# Reading a Minibinder Interface, Side Chain by Side Chain

A phenylalanine on a strand of the target meets side chains from two helices and a loop of a 63-residue minibinder. That target is an antibiotic biosynthesis monooxygenase from Actinomycetota.

Target sequence: MLIVAGHFDVDPAERDEFITSKLDAMRGTRTENGCLEYVMSADPVDATRVVLFERWADQAAFDGHMAAMAAAPRGGGPAPKGFSVKIYDIAGERSFG

Starting binder: GYQPDFKNFTPEETQEVADLIEEVARKRRMTPRETALLKKVIDMHYYDEPLETIKEVLRKHLQ

A model of the two together, with the target as the first chain:
Amino acid sequence: MLIVAGHFDVDPAERDEFITSKLDAMRGTRTENGCLEYVMSADPVDATRVVLFERWADQAAFDGHMAAMAAAPRGGGPAPKGFSVKIYDIAGERSFG
Amino acid sequence: GYQPDFKNFTPEETQEVADLIEEVARKRRMTPRETALLKKVIDMHYYDEPLETIKEVLRKHLQ
């Protein structure tokens, strides 16, 4: 299992447009085999940030996503000013609740 | 490996982006998986951007 997480830096005036432009990509990605979570969401505290969170079942799922992105149509929308994203290898998980 | 194929770039312009991604990967000692993620981010979020904008963003990762 791996997690891809971090943020995009945006002009606050463009943040809603950025997120809206990614809705179709989020919906499409969520249908991919091994995509467990995929979201780009506004940070409610920092208007300059869009939080990225992805969770993939394994490396094969992530590699398949990369191949799918190579063939996917691209949408418009404002580009972010920058980004900071990391990959986390997850040794285990436990459910609470 | 995977290379971004930006709309309306010449082969030379596409190669400039690819070369800069490889330079970032070398300088930051990125794994192949991390390099693939960088390519995904640029491809997904900067596809429609001018060449100089893409190069500026990538150069921030050389710092």

The phenylalanine is target Phe83, and the binder's second helix supplies much of the interface. Every structure and outcome here comes from computation, with none tested by experiment. Each trial makes substitutions in the baseline, meaning the best binder so far.

## Trial 1: Glu34Ser

Problem: Relative to the baseline, is the Glu34Ser variant predicted to bind more tightly or more loosely?

Solution: Far more loosely, so the baseline stands. Binder Glu34, in the second helix, only grazes target Ile87, yet with serine the complex cannot be modelled reliably. So slight a contact does not explain the loss.

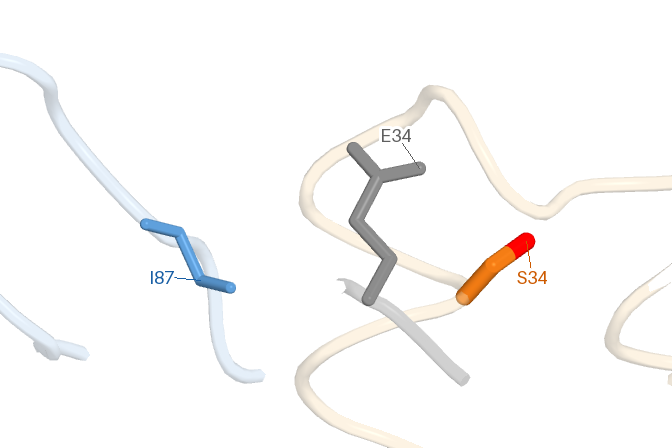
Glu34Ser near target Ile87, with the variant laid onto the earlier pose, the old side chain in gray, the new in orange and the target in blue. These views use one predicted model apiece and draw its polar contacts as dashes; a bond that most other predictions lack is treated as absent in the text.

## Trial 2: Tyr46Lys

Problem: Should we expect Tyr46Lys to be a gain-of-binding variant?

Solution: No, predicted binding falls sharply, and tyrosine stays. From the loop after the second helix, binder Tyr46 rests against target Ala79, Pro80 and Phe83 and hydrogen-bonds to the Pro80 backbone. The lysine variant finds no dependable placement, probably because a flexible, charged chain cannot replace a ring on this nonpolar patch.

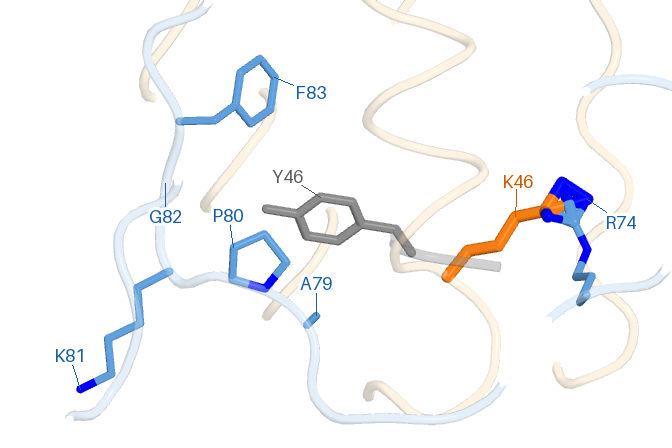
Tyr46Lys with target Ala79, Pro80 and Phe83.

## Trial 3: Val41Phe, Met44Val, Asp48Thr

Problem: Tighter or looser predicted binding after Val41Phe, Met44Val and Asp48Thr?

Solution: Neither, really, and none is kept. In the binder's second helix, Phe41 reaches beyond target Phe83 to Phe8, Leu52 and Val85, while Val44 stays against target Met69 but loses a backbone hydrogen bond to target Lys22. Binder loop residue 48 gives up a faint touch on target Gly75 and Gly76. Gains and losses may cancel.

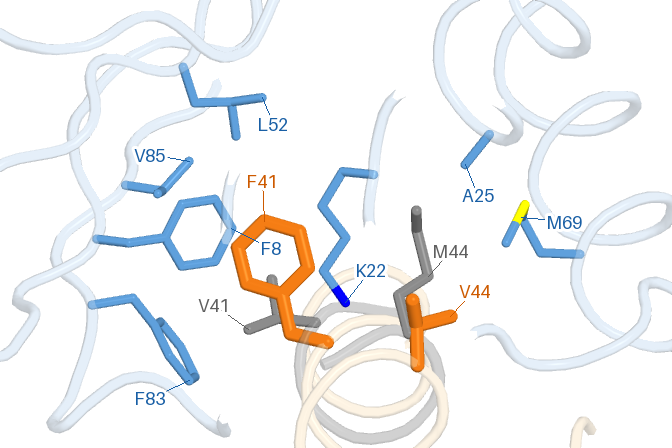
Val41Phe and Met44Val with target Phe8, Lys22, Met69 and Phe83.

## Trial 4: Val41Ile

Problem: Imagine a binder that differs from the baseline only by Val41Ile. How does its affinity compare?

Solution: Predicted affinity is higher, and this becomes the baseline. Binder Ile41 keeps valine's contact with target Phe83 and also reaches Val85. The extra carbon plausibly fills a small hydrophobic gap over the strand while preserving the branched shape.

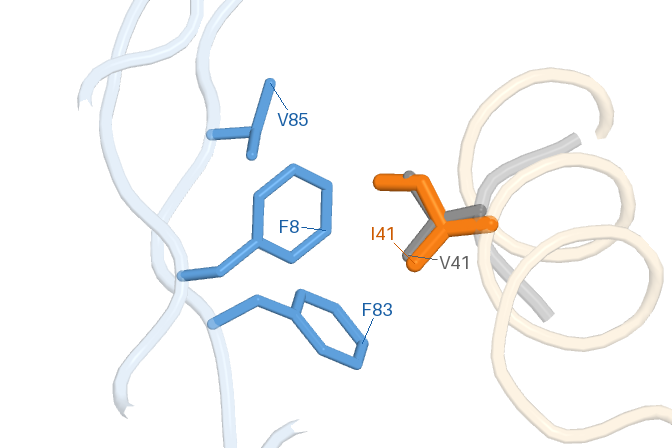
Val41Ile with target Phe8, Phe83 and Val85.

## Trial 5: Asp5Val, Asp43Tyr

Problem: Is complex formation favoured or disfavoured by Asp5Val with Asp43Tyr?

Solution: Strongly disfavoured in the prediction, so both are dropped. Binder Asp43, in the second helix, forms a salt bridge with target Arg74. With tyrosine the pose shifts, and the ring lies among target Val4, Phe62, Met66, Met69 and Phe83, hydrogen-bonding to Glu54. Binder loop residue 5, previously free, now brushes target Ala70. The new contacts apparently fail to repay the lost arrangement, though neither substitution is isolated.

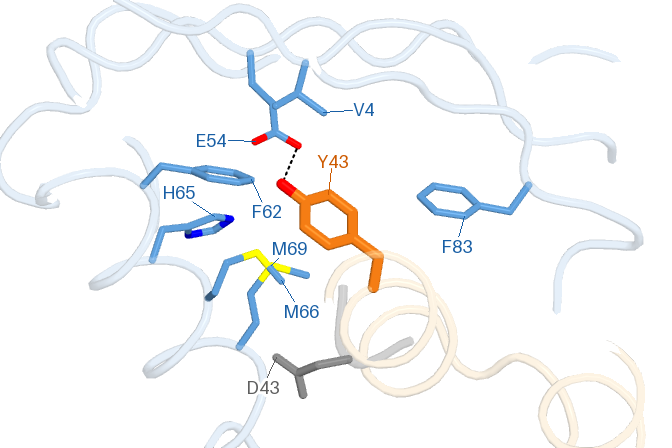
Asp43Tyr with target Glu54, Phe62, Met66 and Phe83, the old binder laid onto the new pose.

## Trial 6: Arg33Tyr, Ile42Trp

Problem: Do Arg33Tyr and Ile42Trp make a tighter or a looser binder than the baseline?

Solution: A much looser one is predicted, and neither is kept. In the second helix, binder Arg33 hydrogen-bonds to target Gln59, lies along Phe62 and Ile87 and pairs with Asp89, while binder Ile42 meets target Phe83. The variant has no trustworthy pose. Lost charge pairing or tryptophan's bulk could be responsible.

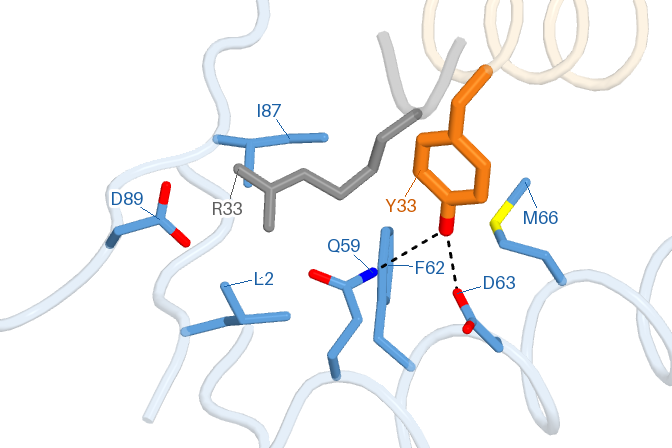
Arg33Tyr with target Gln59, Phe62, Ile87 and Asp89.

## Trial 7: Arg29Gly, Lys40Leu

Problem: Do Arg29Gly and Lys40Leu amount to a gain of binding?

Solution: No, predicted binding is level, and the baseline holds. Binder loop residue 29 has no lasting target contact in either form. In the second helix, binder Leu40 gives up lysine's salt bridge to target Glu54 and hydrogen bond to His65, keeps Met66 and Met69, and adds Ala70. Nonpolar contact seems able to compensate for the polar links.

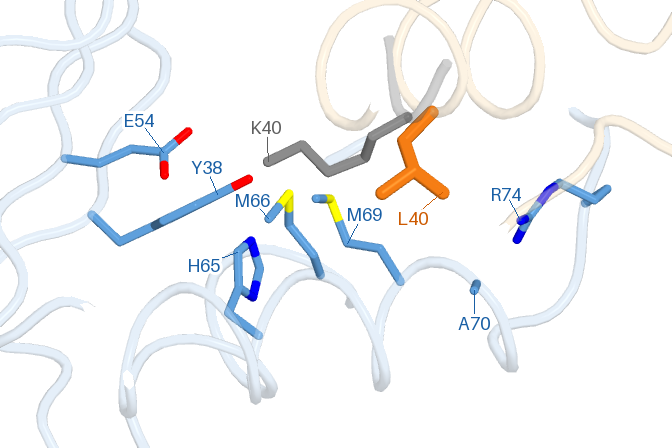
Lys40Leu with target Glu54, His65, Met66, Met69 and Ala70.

## Trial 8: Lys60Glu

Problem: Tighter or looser binding after Lys60Glu?

Solution: Neither, as modelled, so lysine remains. Binder Lys60, in the third helix, donates a hydrogen bond to the backbone of target Lys81, a residue that glutamate merely skims. Either that bond matters little, or a new one from binder Asp48 to the target Gly76 backbone offsets it.

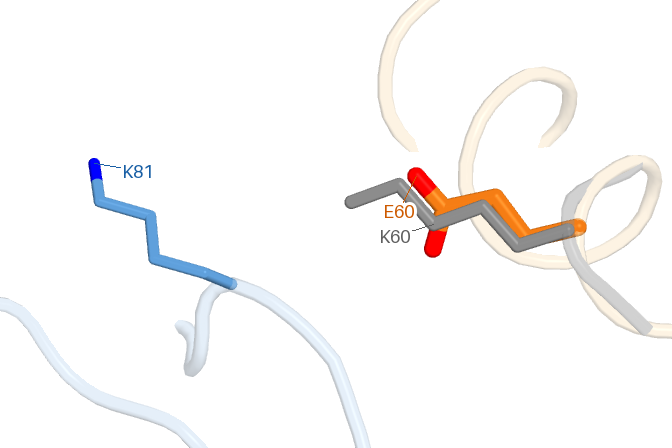
Lys60Glu beside target Lys81.

## Trial 9: Phe9Leu, Met44Gln, His45Asn

Problem: Picture the baseline with Phe9Leu, Met44Gln and His45Asn. What happens to affinity?

Solution: Computed affinity rises, and all three enter the baseline. Near the end of the second helix, binder Gln44 retains methionine's contacts with target Lys22 and Met69 and adds a hydrogen bond to the Met69 backbone. Binder Asn45 keeps histidine's hydrogen bond to target Lys22 and contact with Pro80, but withdraws from Phe8 and Met40. Binder loop residue 9 makes no persistent contact either way. Neutral amides may suit this partly polar edge, but the credit belongs to the set.

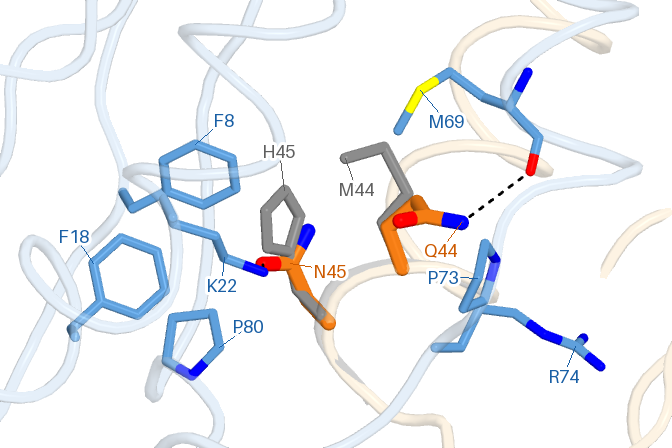
His45Asn and Met44Gln with target Lys22, Met69 and Pro80.

## Trial 10: Arg33Ile, Val57Ile, Lys60Asp

Problem: Do Arg33Ile, Val57Ile and Lys60Asp favour or disfavour the complex?

Solution: They are predicted to disfavour it and are set aside. Binder Ile33 still covers target Phe62 and Ile87 but cannot make arginine's polar links to Gln59 and Asp89. In the binder's third helix, Ile57 meets target Phe83 as valine does, and Asp60 loses the bond to target Lys81. Since trial 8 tolerates an acid at position 60, suspicion falls on position 33, without proof.

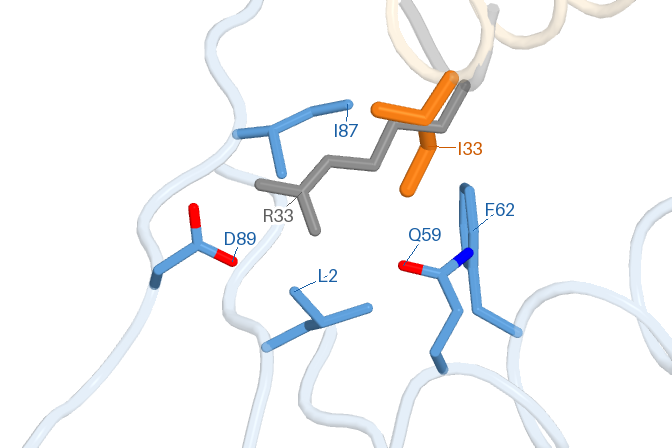
Arg33Ile with target Gln59, Phe62, Ile87 and Asp89.

## Trial 11: Gln44Arg

Problem: Against the baseline, is Gln44Arg a tighter or a looser binder?

Solution: Neither; predicted affinity roughly matches, and glutamine stays. Binder Arg44 keeps the hydrogen bond to the target Met69 backbone and adds others at Ala72 and Pro73. However, it loses the bond to target Lys22 and approaches the like-charged Arg74, while binder Tyr46 leaves target Phe83. These costs may absorb the gains.

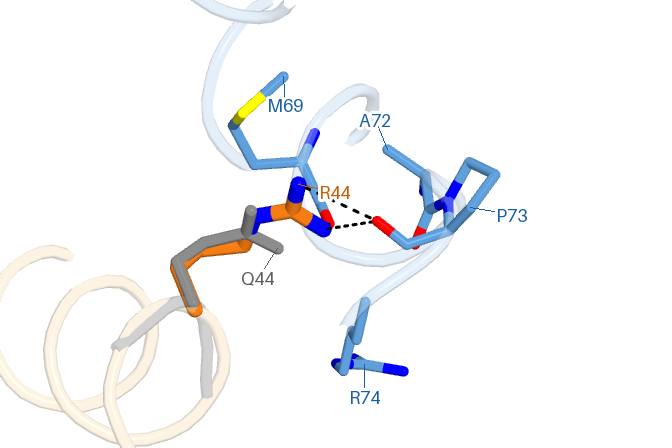
Gln44Arg with target Met69, Ala72, Pro73 and Arg74.

## Trial 12: Asn45Asp

Problem: Should Asn45Asp be considered a gain-of-binding variant?

Solution: No, a large loss is predicted, so asparagine stays. Binder Asn45 hydrogen-bonds to target Lys22 and sits against Pro80. We might expect aspartate to pair with that lysine, yet no convincing complex emerges. Perhaps the amide's hydrogen-bond donor matters, or stripping water from a charge here costs too much.

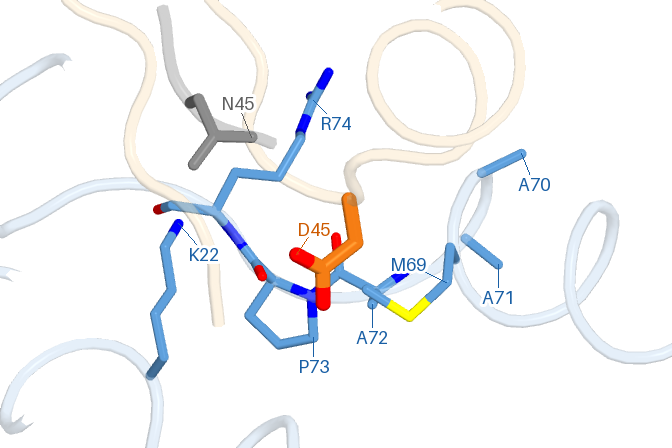
Asn45Asp with target Lys22, Met69 and Arg74, the variant laid onto the earlier pose.

## Trial 13: Tyr47Phe

Problem: Does binding tighten or loosen after Tyr47Phe?

Solution: Neither, by prediction, and the baseline is unchanged. Binder Tyr47 leans from its loop onto target Arg74; phenylalanine does likewise and also meets Gly75. The hydroxyl appears dispensable, as either ring can lie against an arginine.

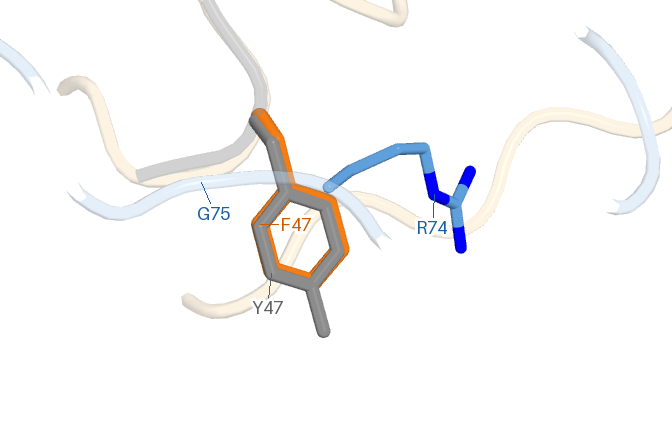
Tyr47Phe with target Arg74 and Gly75.

## Trial 14: Lys40Leu, Gln44Ala, His61Lys

Problem: Suppose only Lys40Leu, Gln44Ala and His61Lys separate a variant from the baseline. How do their affinities compare?

Solution: Predicted affinities are comparable, and nothing is carried forward. Binder Leu40 again trades polar links to target Glu54 and His65 for contact with Ala70. Binder Ala44 loses glutamine's hydrogen bonds. In the third helix, binder Lys61 preserves histidine's contact with target Phe83 and adds a hydrogen bond to its backbone, which may help balance the losses.

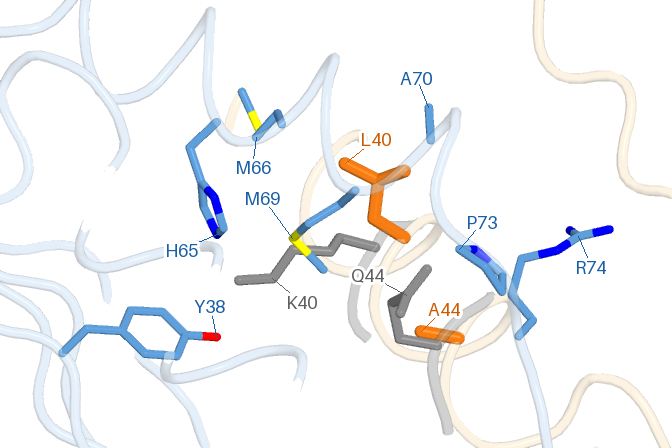
Lys40Leu and Gln44Ala with target Met66, Met69, Ala70 and Arg74.

## Trial 15: Ala36Leu, Lys40Ile

Problem: Is complex formation favoured or disfavoured by Ala36Leu with Lys40Ile?

Solution: Favoured, in the prediction, and the pair joins the baseline. A turn apart on the second helix, both binder positions touch target Met66 before and after, while lysine's links to target Glu54, His65 and Met69 disappear. Binder Arg33 also reaches target Met66 and switches its salt bridge from Asp89 to Asp63. A snugger hydrophobic surround for the methionine is a plausible reason, though we cannot divide the credit.

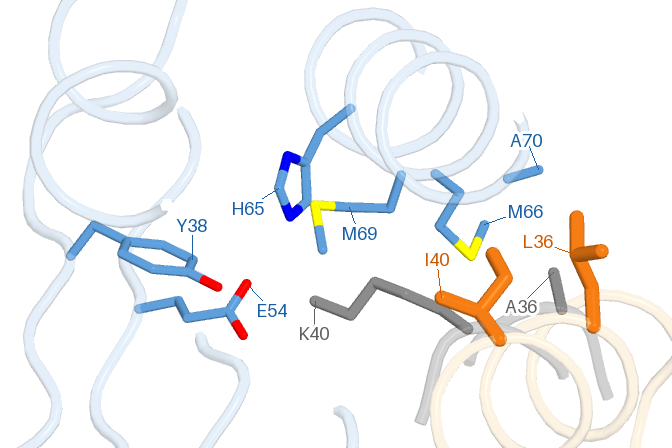
Lys40Ile and Ala36Leu with target Glu54, His65, Met66 and Met69.

## Trial 16: Leu37Ile, Asp48Leu

Problem: With Leu37Ile and Asp48Leu, is the binder tighter or looser than the baseline?

Solution: Neither; modelled affinity is about equal, and the baseline stands. In the second helix, binder Ile37 keeps leucine's contacts with target Phe62 and Ile87 and adds Met66. Binder Leu48 loses aspartate's glancing contact with target Gly75 and Gly76. The hydrophobic patch under position 37 seems to accept either isomer.

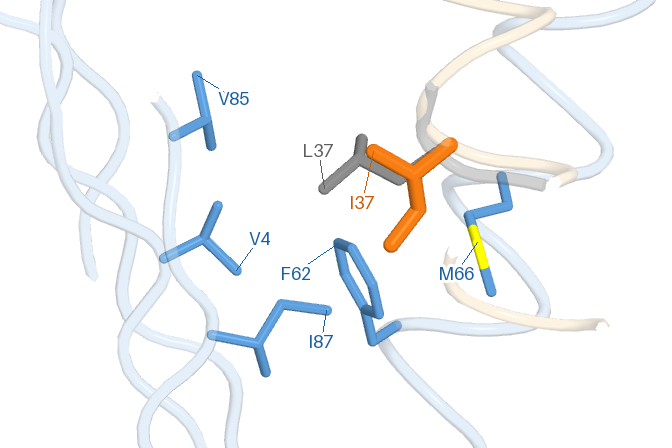
Leu37Ile with target Phe62, Met66 and Ile87.

## Trial 17: Tyr47Glu, Lys60Val

Problem: Is Tyr47Glu with Lys60Val a gain-of-binding variant?

Solution: No, it is predicted to lose binding, and both are dropped. Binder Glu47 stays against target Arg74 and even adds a salt bridge, while binder Val60 loses the hydrogen bond to the target Lys81 backbone. A charge pair may be worth less here than an aromatic ring, or valine may suit the third helix poorly.

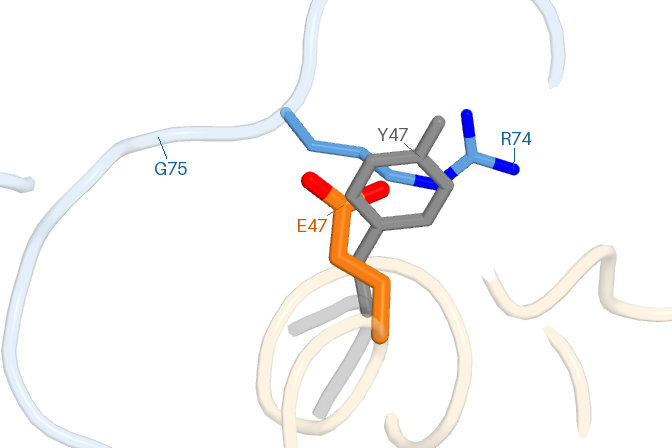
Tyr47Glu with target Arg74 and Gly75.

## Trial 18: Arg33Tyr, Ile41Trp

Problem: Tighter or looser binding after Arg33Tyr and Ile41Trp?

Solution: Looser, as computed, so neither is adopted. Binder Tyr33 hydrogen-bonds to target Gln59 and Asp63 but forfeits arginine's salt bridge. Binder Trp41 extends past target Phe83 and Val85 to Phe8 and Leu52. The missing charge or crowding by the large ring could outweigh the wider contact.

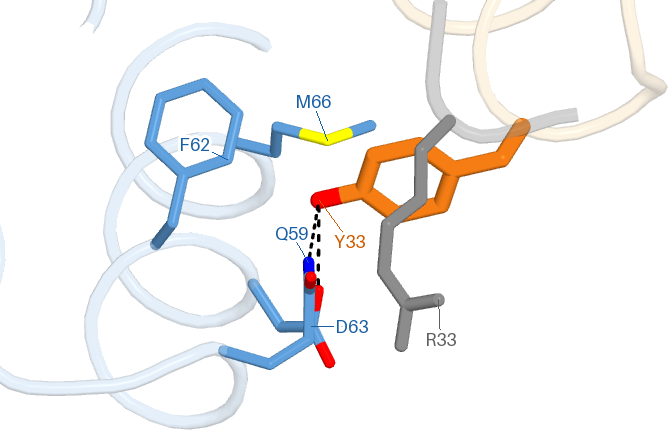
Arg33Tyr with target Gln59, Phe62, Asp63 and Met66.

## What this target wants

The best design is that of trial 15, which carries Phe9Leu, Ala36Leu, Lys40Ile, Val41Ile, Met44Gln and His45Asn. It ranks far above the start, with a confidently predicted interface.

Final binder: GYQPDFKNLTPEETQEVADLIEEVARKRRMTPRETLLLKIIIDQNYYDEPLETIKEVLRKHLQ

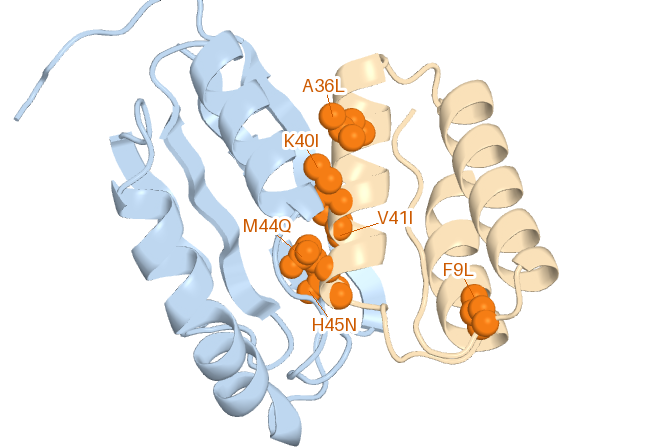
The final complex, with the target in pale blue, the binder in pale orange and side chains that differ from the start as orange spheres.

The predictions favour a second helix with a face of medium-sized aliphatic side chains. Binder Leu36 and Ile40 meet target Met66, binder Leu37 covers target Phe62 and Ile87, and binder Leu38, Ile41 and Ile42 gather around target Phe83. Isoleucine at 41 is the only gain traced to a single substitution.

Around that face, they favour binder Arg33 paired with a target aspartate, binder Asp43 paired with target Arg74, and a neutral asparagine at 45 facing target Lys22. In the following loop they favour binder Tyr46 against target Pro80, and probably an aromatic ring at 47. Binder positions 44, 48 and 61 appear more forgiving, and 60 accepts glutamate.

The clearest substitutions to avoid are Glu34Ser, Tyr46Lys and Asn45Asp, each predicted to be very costly alone. Variants that replace binder Arg33, put tryptophan at 41 or 42, or put tyrosine at 43 also rank lower, although each carries other changes. On this target, a side chain that touches more of the surface does not necessarily improve predicted binding.